Interviewer: Which surface of Aspergillus cell wall mannoprotein 1 does this nanobody cover?

The target: MLAKHVLAVLLSVGASAIPFDKRDASAVLADFNTLSTDLSALGSAISSFDGTLNGALGVQQKEGQVETALKQTVSDVKASTAFSAADSTSVTNAVTGLEPSIVNVLNDLVSKKSGFDSVGVTSIVVSDLNSLHDLTGQLSTELQSKVTSGDASTISDEAARLDAEYKKAIAAYS

The starting nanobody: QVQLQESGGGLVQPGGSLRLSCAASGTTYRMEWAGWYRQAPGKERELVASISEIGITYYAESVEGRFTISRDNVKNTLYLQMNSLKPEDTAMYYCRDFVSNSWGQGTQVTVSS

Predicted complex (target, then binder):
Amino acid sequence: MLAKHVLAVLLSVGASAIPFDKRDASAVLADFNTLSTDLSALGSAISSFDGTLNGALGVQQKEGQVETALKQTVSDVKASTAFSAADSTSVTNAVTGLEPSIVNVLNDLVSKKSGFDSVGVTSIVVSDLNSLHDLTGQLSTELQSKVTSGDASTISDEAARLDAEYKKAIAAYS
Amino acid sequence: QVQLQESGGGLVQPGGSLRLSCAASGTTYRMEWAGWYRQAPGKERELVASISEIGITYYAESVEGRFTISRDNVKNTLYLQMNSLKPEDTAMYYCRDFVSNSWGQGTQVTVSS
Repeated sequence: MLAKHVLAVLLSVGASAIPFDKRDASAVLADFNTLSTDLSALGSAISSFDGTLNGALGVQQKEGQVETALKQTVSDVKASTAFSAADSTSVTNAVTGLEPSIVNVLNDLVSKKSGFDSVGVTSIVVSDLNSLHDLTGQLSTELQSKVTSGDASTISDEAARLDAEYKKAIAAYS
Repeated sequence: QVQLQESGGGLVQPGGSLRLSCAASGTTYRMEWAGWYRQAPGKERELVASISEIGITYYAESVEGRFTISRDNVKNTLYLQMNSLKPEDTAMYYCRDFVSNSWGQGTQVTVSS
């Protein structure tokens, strides 16, 4: 398996060889790895949330990291040319692979609502949900313009499922 | 887009008191969830106190009982009342709005023996 070493080499060499405004599938896949890590950290922070104000701040900090990773991913997809069939498959698998993590975060936020209510931070949780919803939609839209038509259909179906999950979570906080 | 400005720092003797203020400006935004951090020379920035929209507070153990965070919603201003100051409270103090993730520029507090 060359993925670990190839990714490290491509990231260091790719930055020196690729124009500032141009990205490829390897950069986008690296972004998905970061996003996966940050979603897991956010999920862990929500799951271990203790109902205290300081615990809620810990969750907010992890949510901020997910937003930053999402924004970077959207930016890199926008800067990419259309993906090859092989890269389209890899990118599509990466983004659909995130769906369970996103759904778990949303479900956990709903289950912990009473704790967030008790420390008076409901307004920021609603703001976070709206931001994540918007960024997830932007990512899906940009990916659909760069992948094959079959993969675009797969990503579109995921986007519809996630949209429903975000709306459900936001409604629970209304 | 929220602009934060701290004031009220200065030089004080051990056992003295200071009151820090953080004025928020910009549009109609109201500071809802906010706090005070401090950074002593050679140390990482640490959370000192925070206050939620409904007035729930948090204090670091090192300041509990000596510091009081409060908010004036009319003036859109966050306060930190610091009593019984110690040399180890010497730091640059920063306010932070957790909703906009905005930071102030800081105000120096020096407690000299």

Designer: A mostly helical patch, with hydrophobic L53, L57, V119, V121 and I124, polar N54, Q60 and S123, and G120 in a loop. Numbering is sequential along each chain, not by an antibody scheme. All structures and outcomes here are computed, and none has been tested experimentally.

Interviewer: In CDR2, the binder's E53 hydrogen-bonds to the target's S123. What happens to binding with E53D?

Designer: It likely goes down. No reliable pose emerges; aspartate may be too short to reach S123.

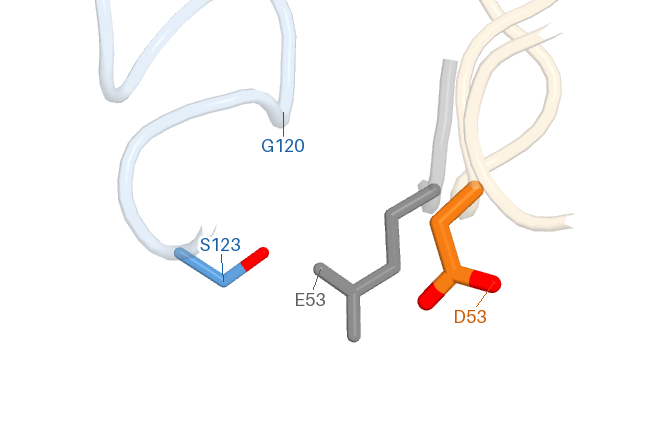
E53D near target G120 and S123, with the old side chain gray, the new one orange and target residues blue. Only one of the repeated predictions is pictured each time, with dashes for its possible hydrogen bonds; the text follows the consensus of the predictions, so the two can differ.

Interviewer: Binder I54 rests against target V119 and G120. I54N: keep or toss?

Designer: Toss; predicted binding worsens. The placement becomes uncertain, perhaps because an amide suits that snug spot poorly.

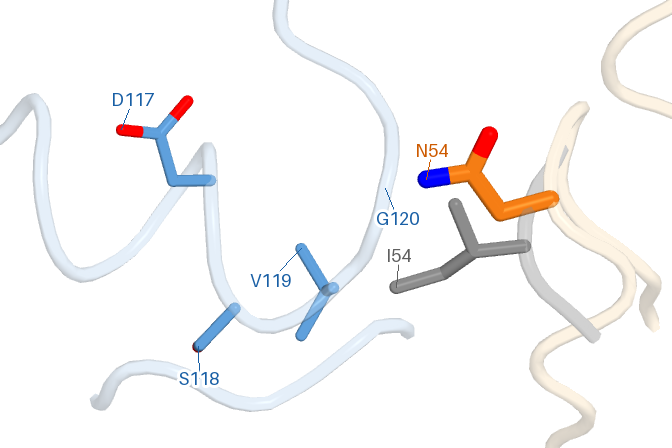
I54N beside target D117 through G120.

Interviewer: Binder I56 also touches target V119. What's your verdict on I56V?

Designer: Favourable; predicted binding goes up, making this candidate the current lead. Valine still touches V119 with one carbon fewer, so the contacts don't explain the gain.

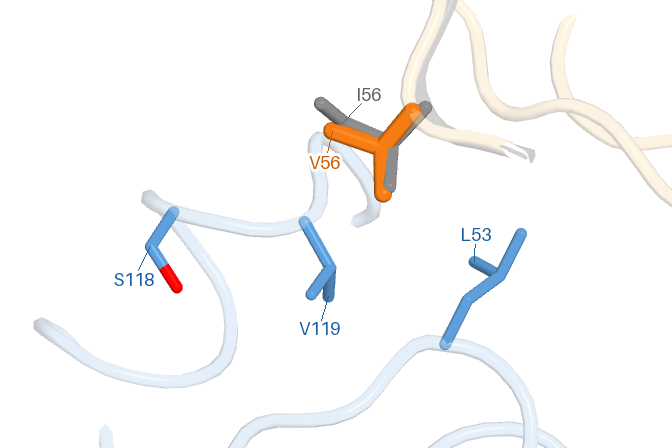
I56V with target L53, S118 and V119.

Interviewer: In CDR3, binder V99 leans on target I124. What is V99I likely to do to binding?

Designer: Likely diminish it, so valine stays. Isoleucine meets the same residue, and its extra carbon may simply fit less comfortably.

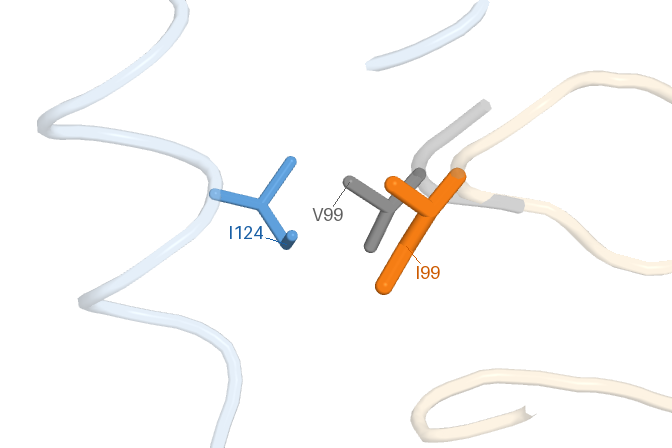
V99I next to target I124.

Interviewer: Binder Y58 lies against target N54. Would Y58V be preferred over the current lead?

Designer: No, the lead is predicted to bind far better. This candidate has no dependable pose; short, nonpolar valine probably cannot reach N54.

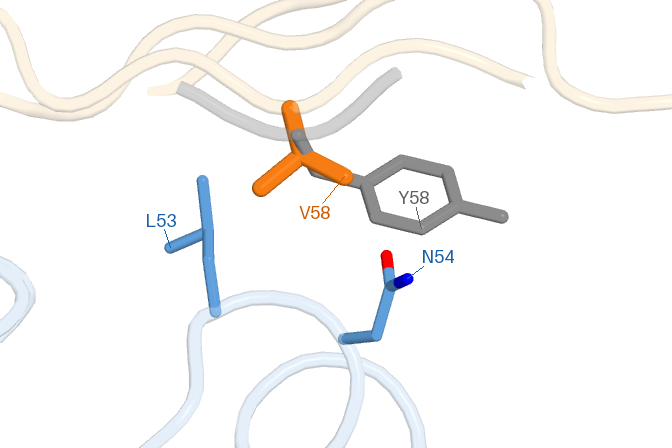
Y58V with target L53 and N54.

Interviewer: Binder W33, in CDR1, spans target L53, A56, L57, Q60, V121 and I124. Binder S52 touches L53 and G120 and hydrogen-bonds to V119's backbone, while Y58 meets N54. Does W33L+S52N+Y58E bind more tightly?

Designer: No; modelled binding is much weaker. Leucine loses A56 and Q60, asparagine loses G120, and glutamate adds hydrogen bonds to L53 and N54. Binder I54 and V56 both leave V119, which may matter, but no single mutation can be blamed.

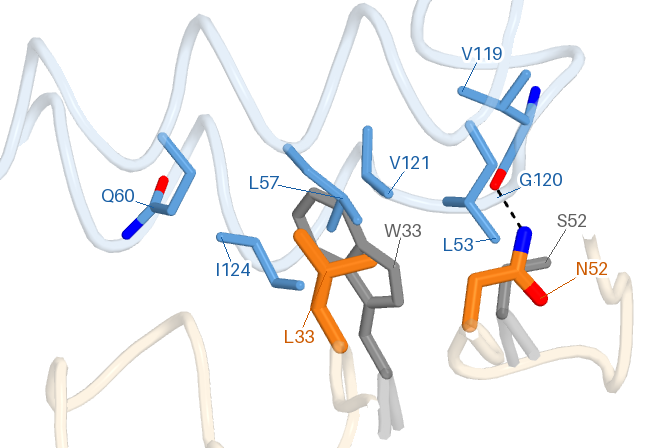
The W33L and S52N mutations amid target L53, L57, Q60, V119, V121 and I124.

Interviewer: Binder S52, again, sits by target L53, V119 and G120. What happens with S52K alone?

Designer: Binding likely drops sharply, and no convincing pose remains. Lysine is probably too long for this close approach to the target's backbone.

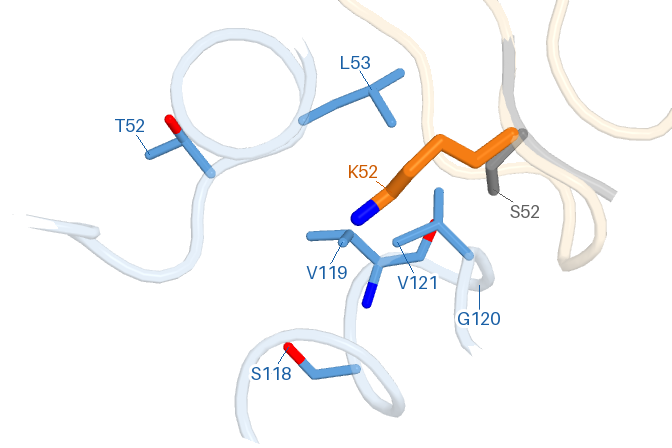
S52K laid onto the earlier pose, near target L53 and S118 through V121.

Interviewer: Binder S50 only grazes target L53. S50K: keep or toss?

Designer: Toss; predicted binding worsens greatly, with no settled placement. A light contact needn't mean spare room, and lysine may force a bulky charge against the target's leucines.

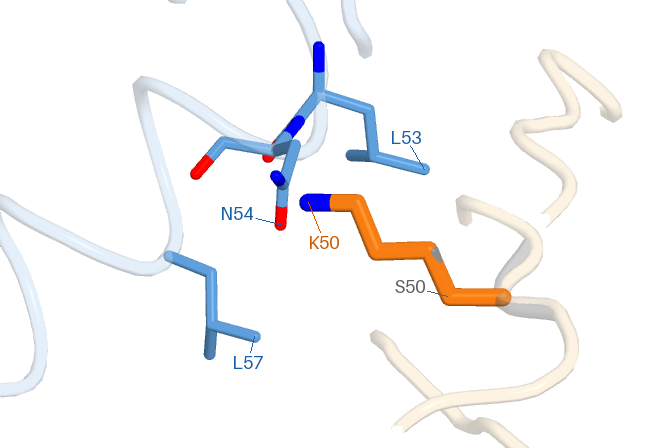
S50K laid onto the earlier pose, near target L53, N54 and L57.

Interviewer: Binder E32 hydrogen-bonds to target S123. Your verdict on E32R?

Designer: Favourable; computed binding rises, and E32R joins I56V in the current lead. Arginine hydrogen-bonds to both S123 and S127 and lies against I124. Its length and multiple donors plausibly let it follow that helix.

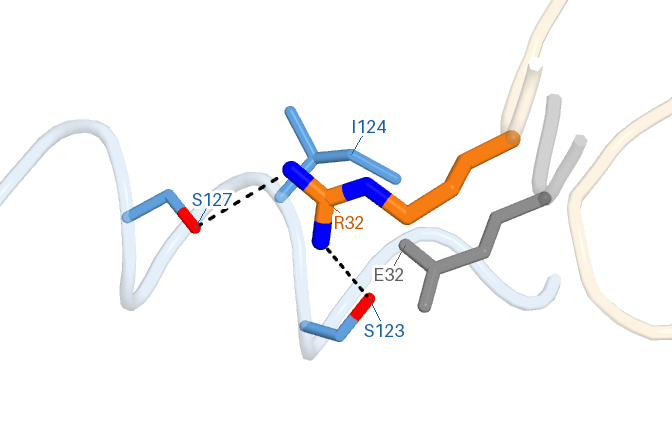
E32R alongside target S123, I124 and S127.

Interviewer: Binder Y58 now contacts target L53 and N54. What is Y58E alone likely to do?

Designer: Likely nothing, so the lead stands. Glutamate touches L53 and hydrogen-bonds to N54 and both residues' backbones. Those bonds may just compensate for the lost ring.

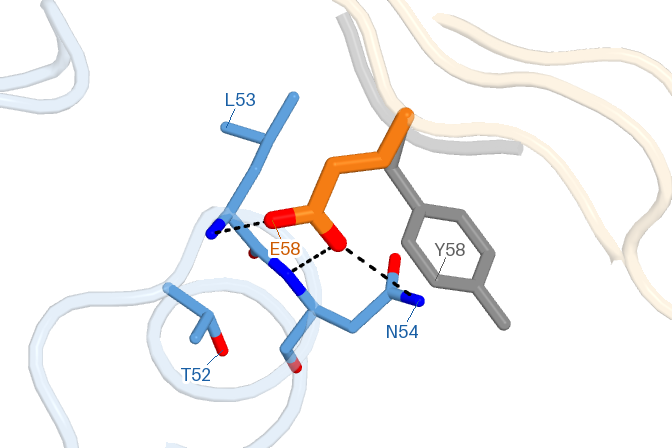
Y58E with target T52, L53 and N54.

Interviewer: Binder I54 touches target G120, T57 brushes L53, and F98 rests on L57. Would I54Q+T57L+F98L be preferred?

Designer: No, the current lead is expected to bind far better. The candidate lacks a trustworthy pose, and the mutations' effects can't be separated.

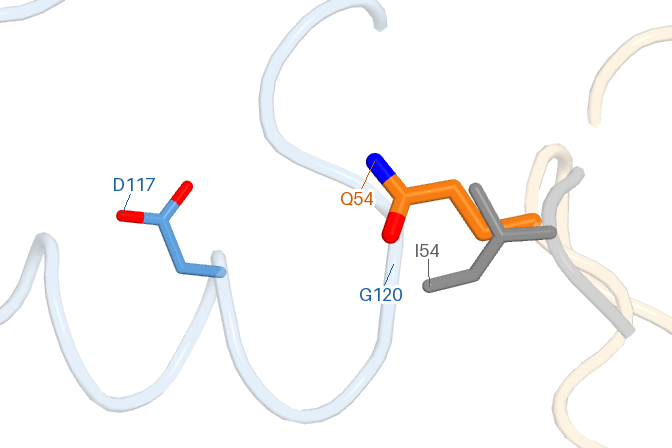
The I54Q mutation near target D117 and G120.

Interviewer: Binder R32 engages target S123, I124 and S127, I51 skims L53, and F98 meets L57. Does R32S+I51L+F98R bind more tightly?

Designer: No; predicted binding is far weaker. Serine scarcely reaches S123, leucine still skims L53, and arginine touches L57 and Q60. Binder L47 and E53 gain contacts with target L57 and G120, respectively. Losing R32's network could contribute, though nothing isolates it.

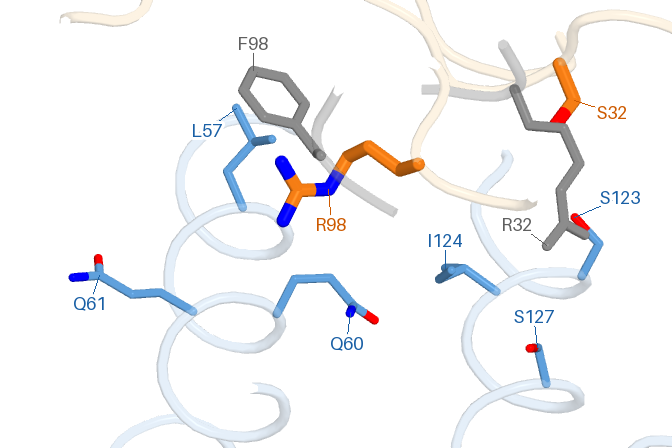
The F98R and R32S mutations with target L57, Q60, Q61, S123, I124 and S127.

Interviewer: Binder V99 now shares target I124 with R32. What happens with V99I here?

Designer: Binding likely falls again. Isoleucine keeps touching I124 while R32 loses that contact, suggesting crowding.

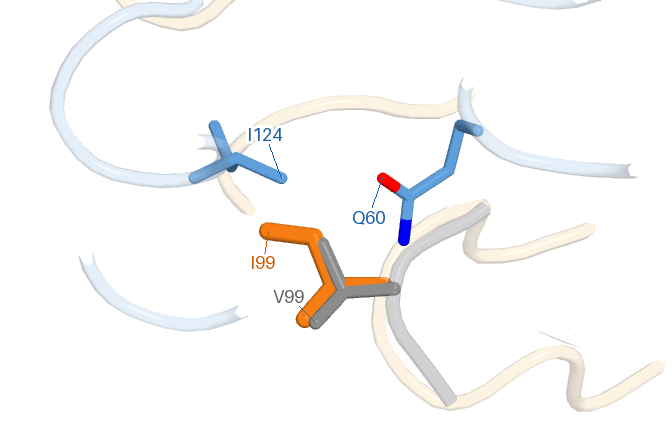
V99I near target Q60 and I124.

Interviewer: Binder E53 still hydrogen-bonds to target S123. E53N: keep or toss?

Designer: Toss; modelled binding worsens greatly. The pose shifts, asparagine hardly meets G120 or S123, and binder R32 loses its S123 bond too. As with aspartate, shorter reach is a plausible cause.

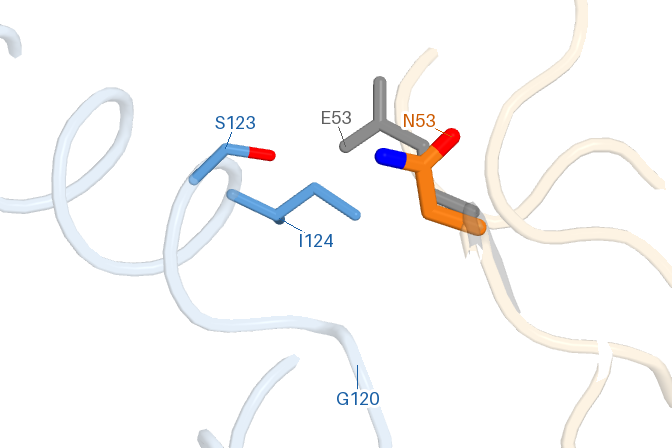
E53N with target G120, S123 and I124.

Interviewer: Binder W33 covers its broad patch from target L53 to I124, I54 touches G120, and Y58 meets L53 and N54. Your verdict on W33L+I54G+Y58E?

Designer: Favourable; predicted binding goes up, and all three are kept. Leucine touches only L57, Q60 and I124, glycine makes a backbone-to-backbone hydrogen bond with G120, and glutamate bonds to N54 and the L53 and N54 backbones. Binder S50 gains contact with L53 and a bond to N54, while R32 adds one to S123's backbone.

Smaller side chains may let the surfaces settle closer. W33L and Y58E also appeared in a much poorer candidate, with S52N and without I54G or E32R, so context seems important and the credit is shared.

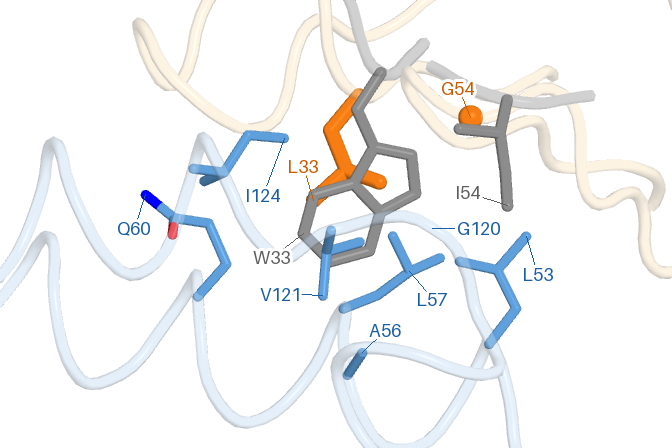
The W33L and I54G mutations with target L53, A56, L57, Q60, G120, V121 and I124.

Interviewer: Which design comes out best overall?

Designer: The one carrying E32R+W33L+I54G+I56V+Y58E, with a confidently modelled interface and far better predicted binding than the start.

Its sequence: QVQLQESGGGLVQPGGSLRLSCAASGTTYRMRLAGWYRQAPGKERELVASISEGGVTEYAESVEGRFTISRDNVKNTLYLQMNSLKPEDTAMYYCRDFVSNSWGQGTQVTVSS

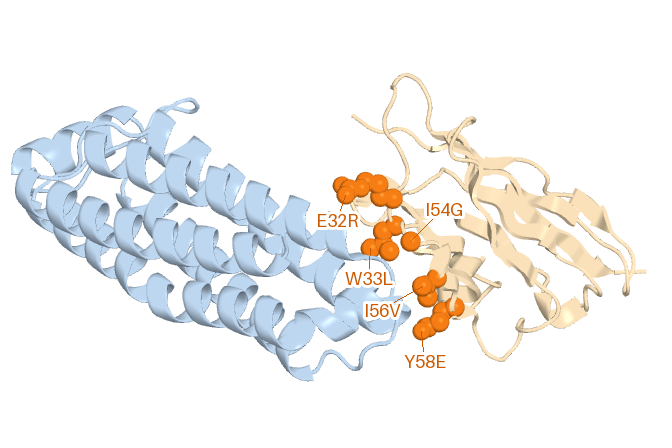
The final complex, target pale blue and binder pale orange, with side chains that differ from the start as orange spheres.

Interviewer: What does this target want from a binder?

Designer: The predictions favor a hydrophobic core: binder L33, F98 and V99 over target L57 and I124, and V56 against L53 and V119. Around it, they favor long polar side chains: binder R32 reaching S123 and S127, E53 reaching S123, and R96 reaching Q61. Position 58 accepts tyrosine or glutamate against N54. Small serines suit binder positions 50 and 52, and glycine suits 54, at least alongside L33 and E58.

They disfavor lysine at binder positions 50 and 52, shorter side chains at 53, asparagine at 54, valine at 58 and isoleucine at 99.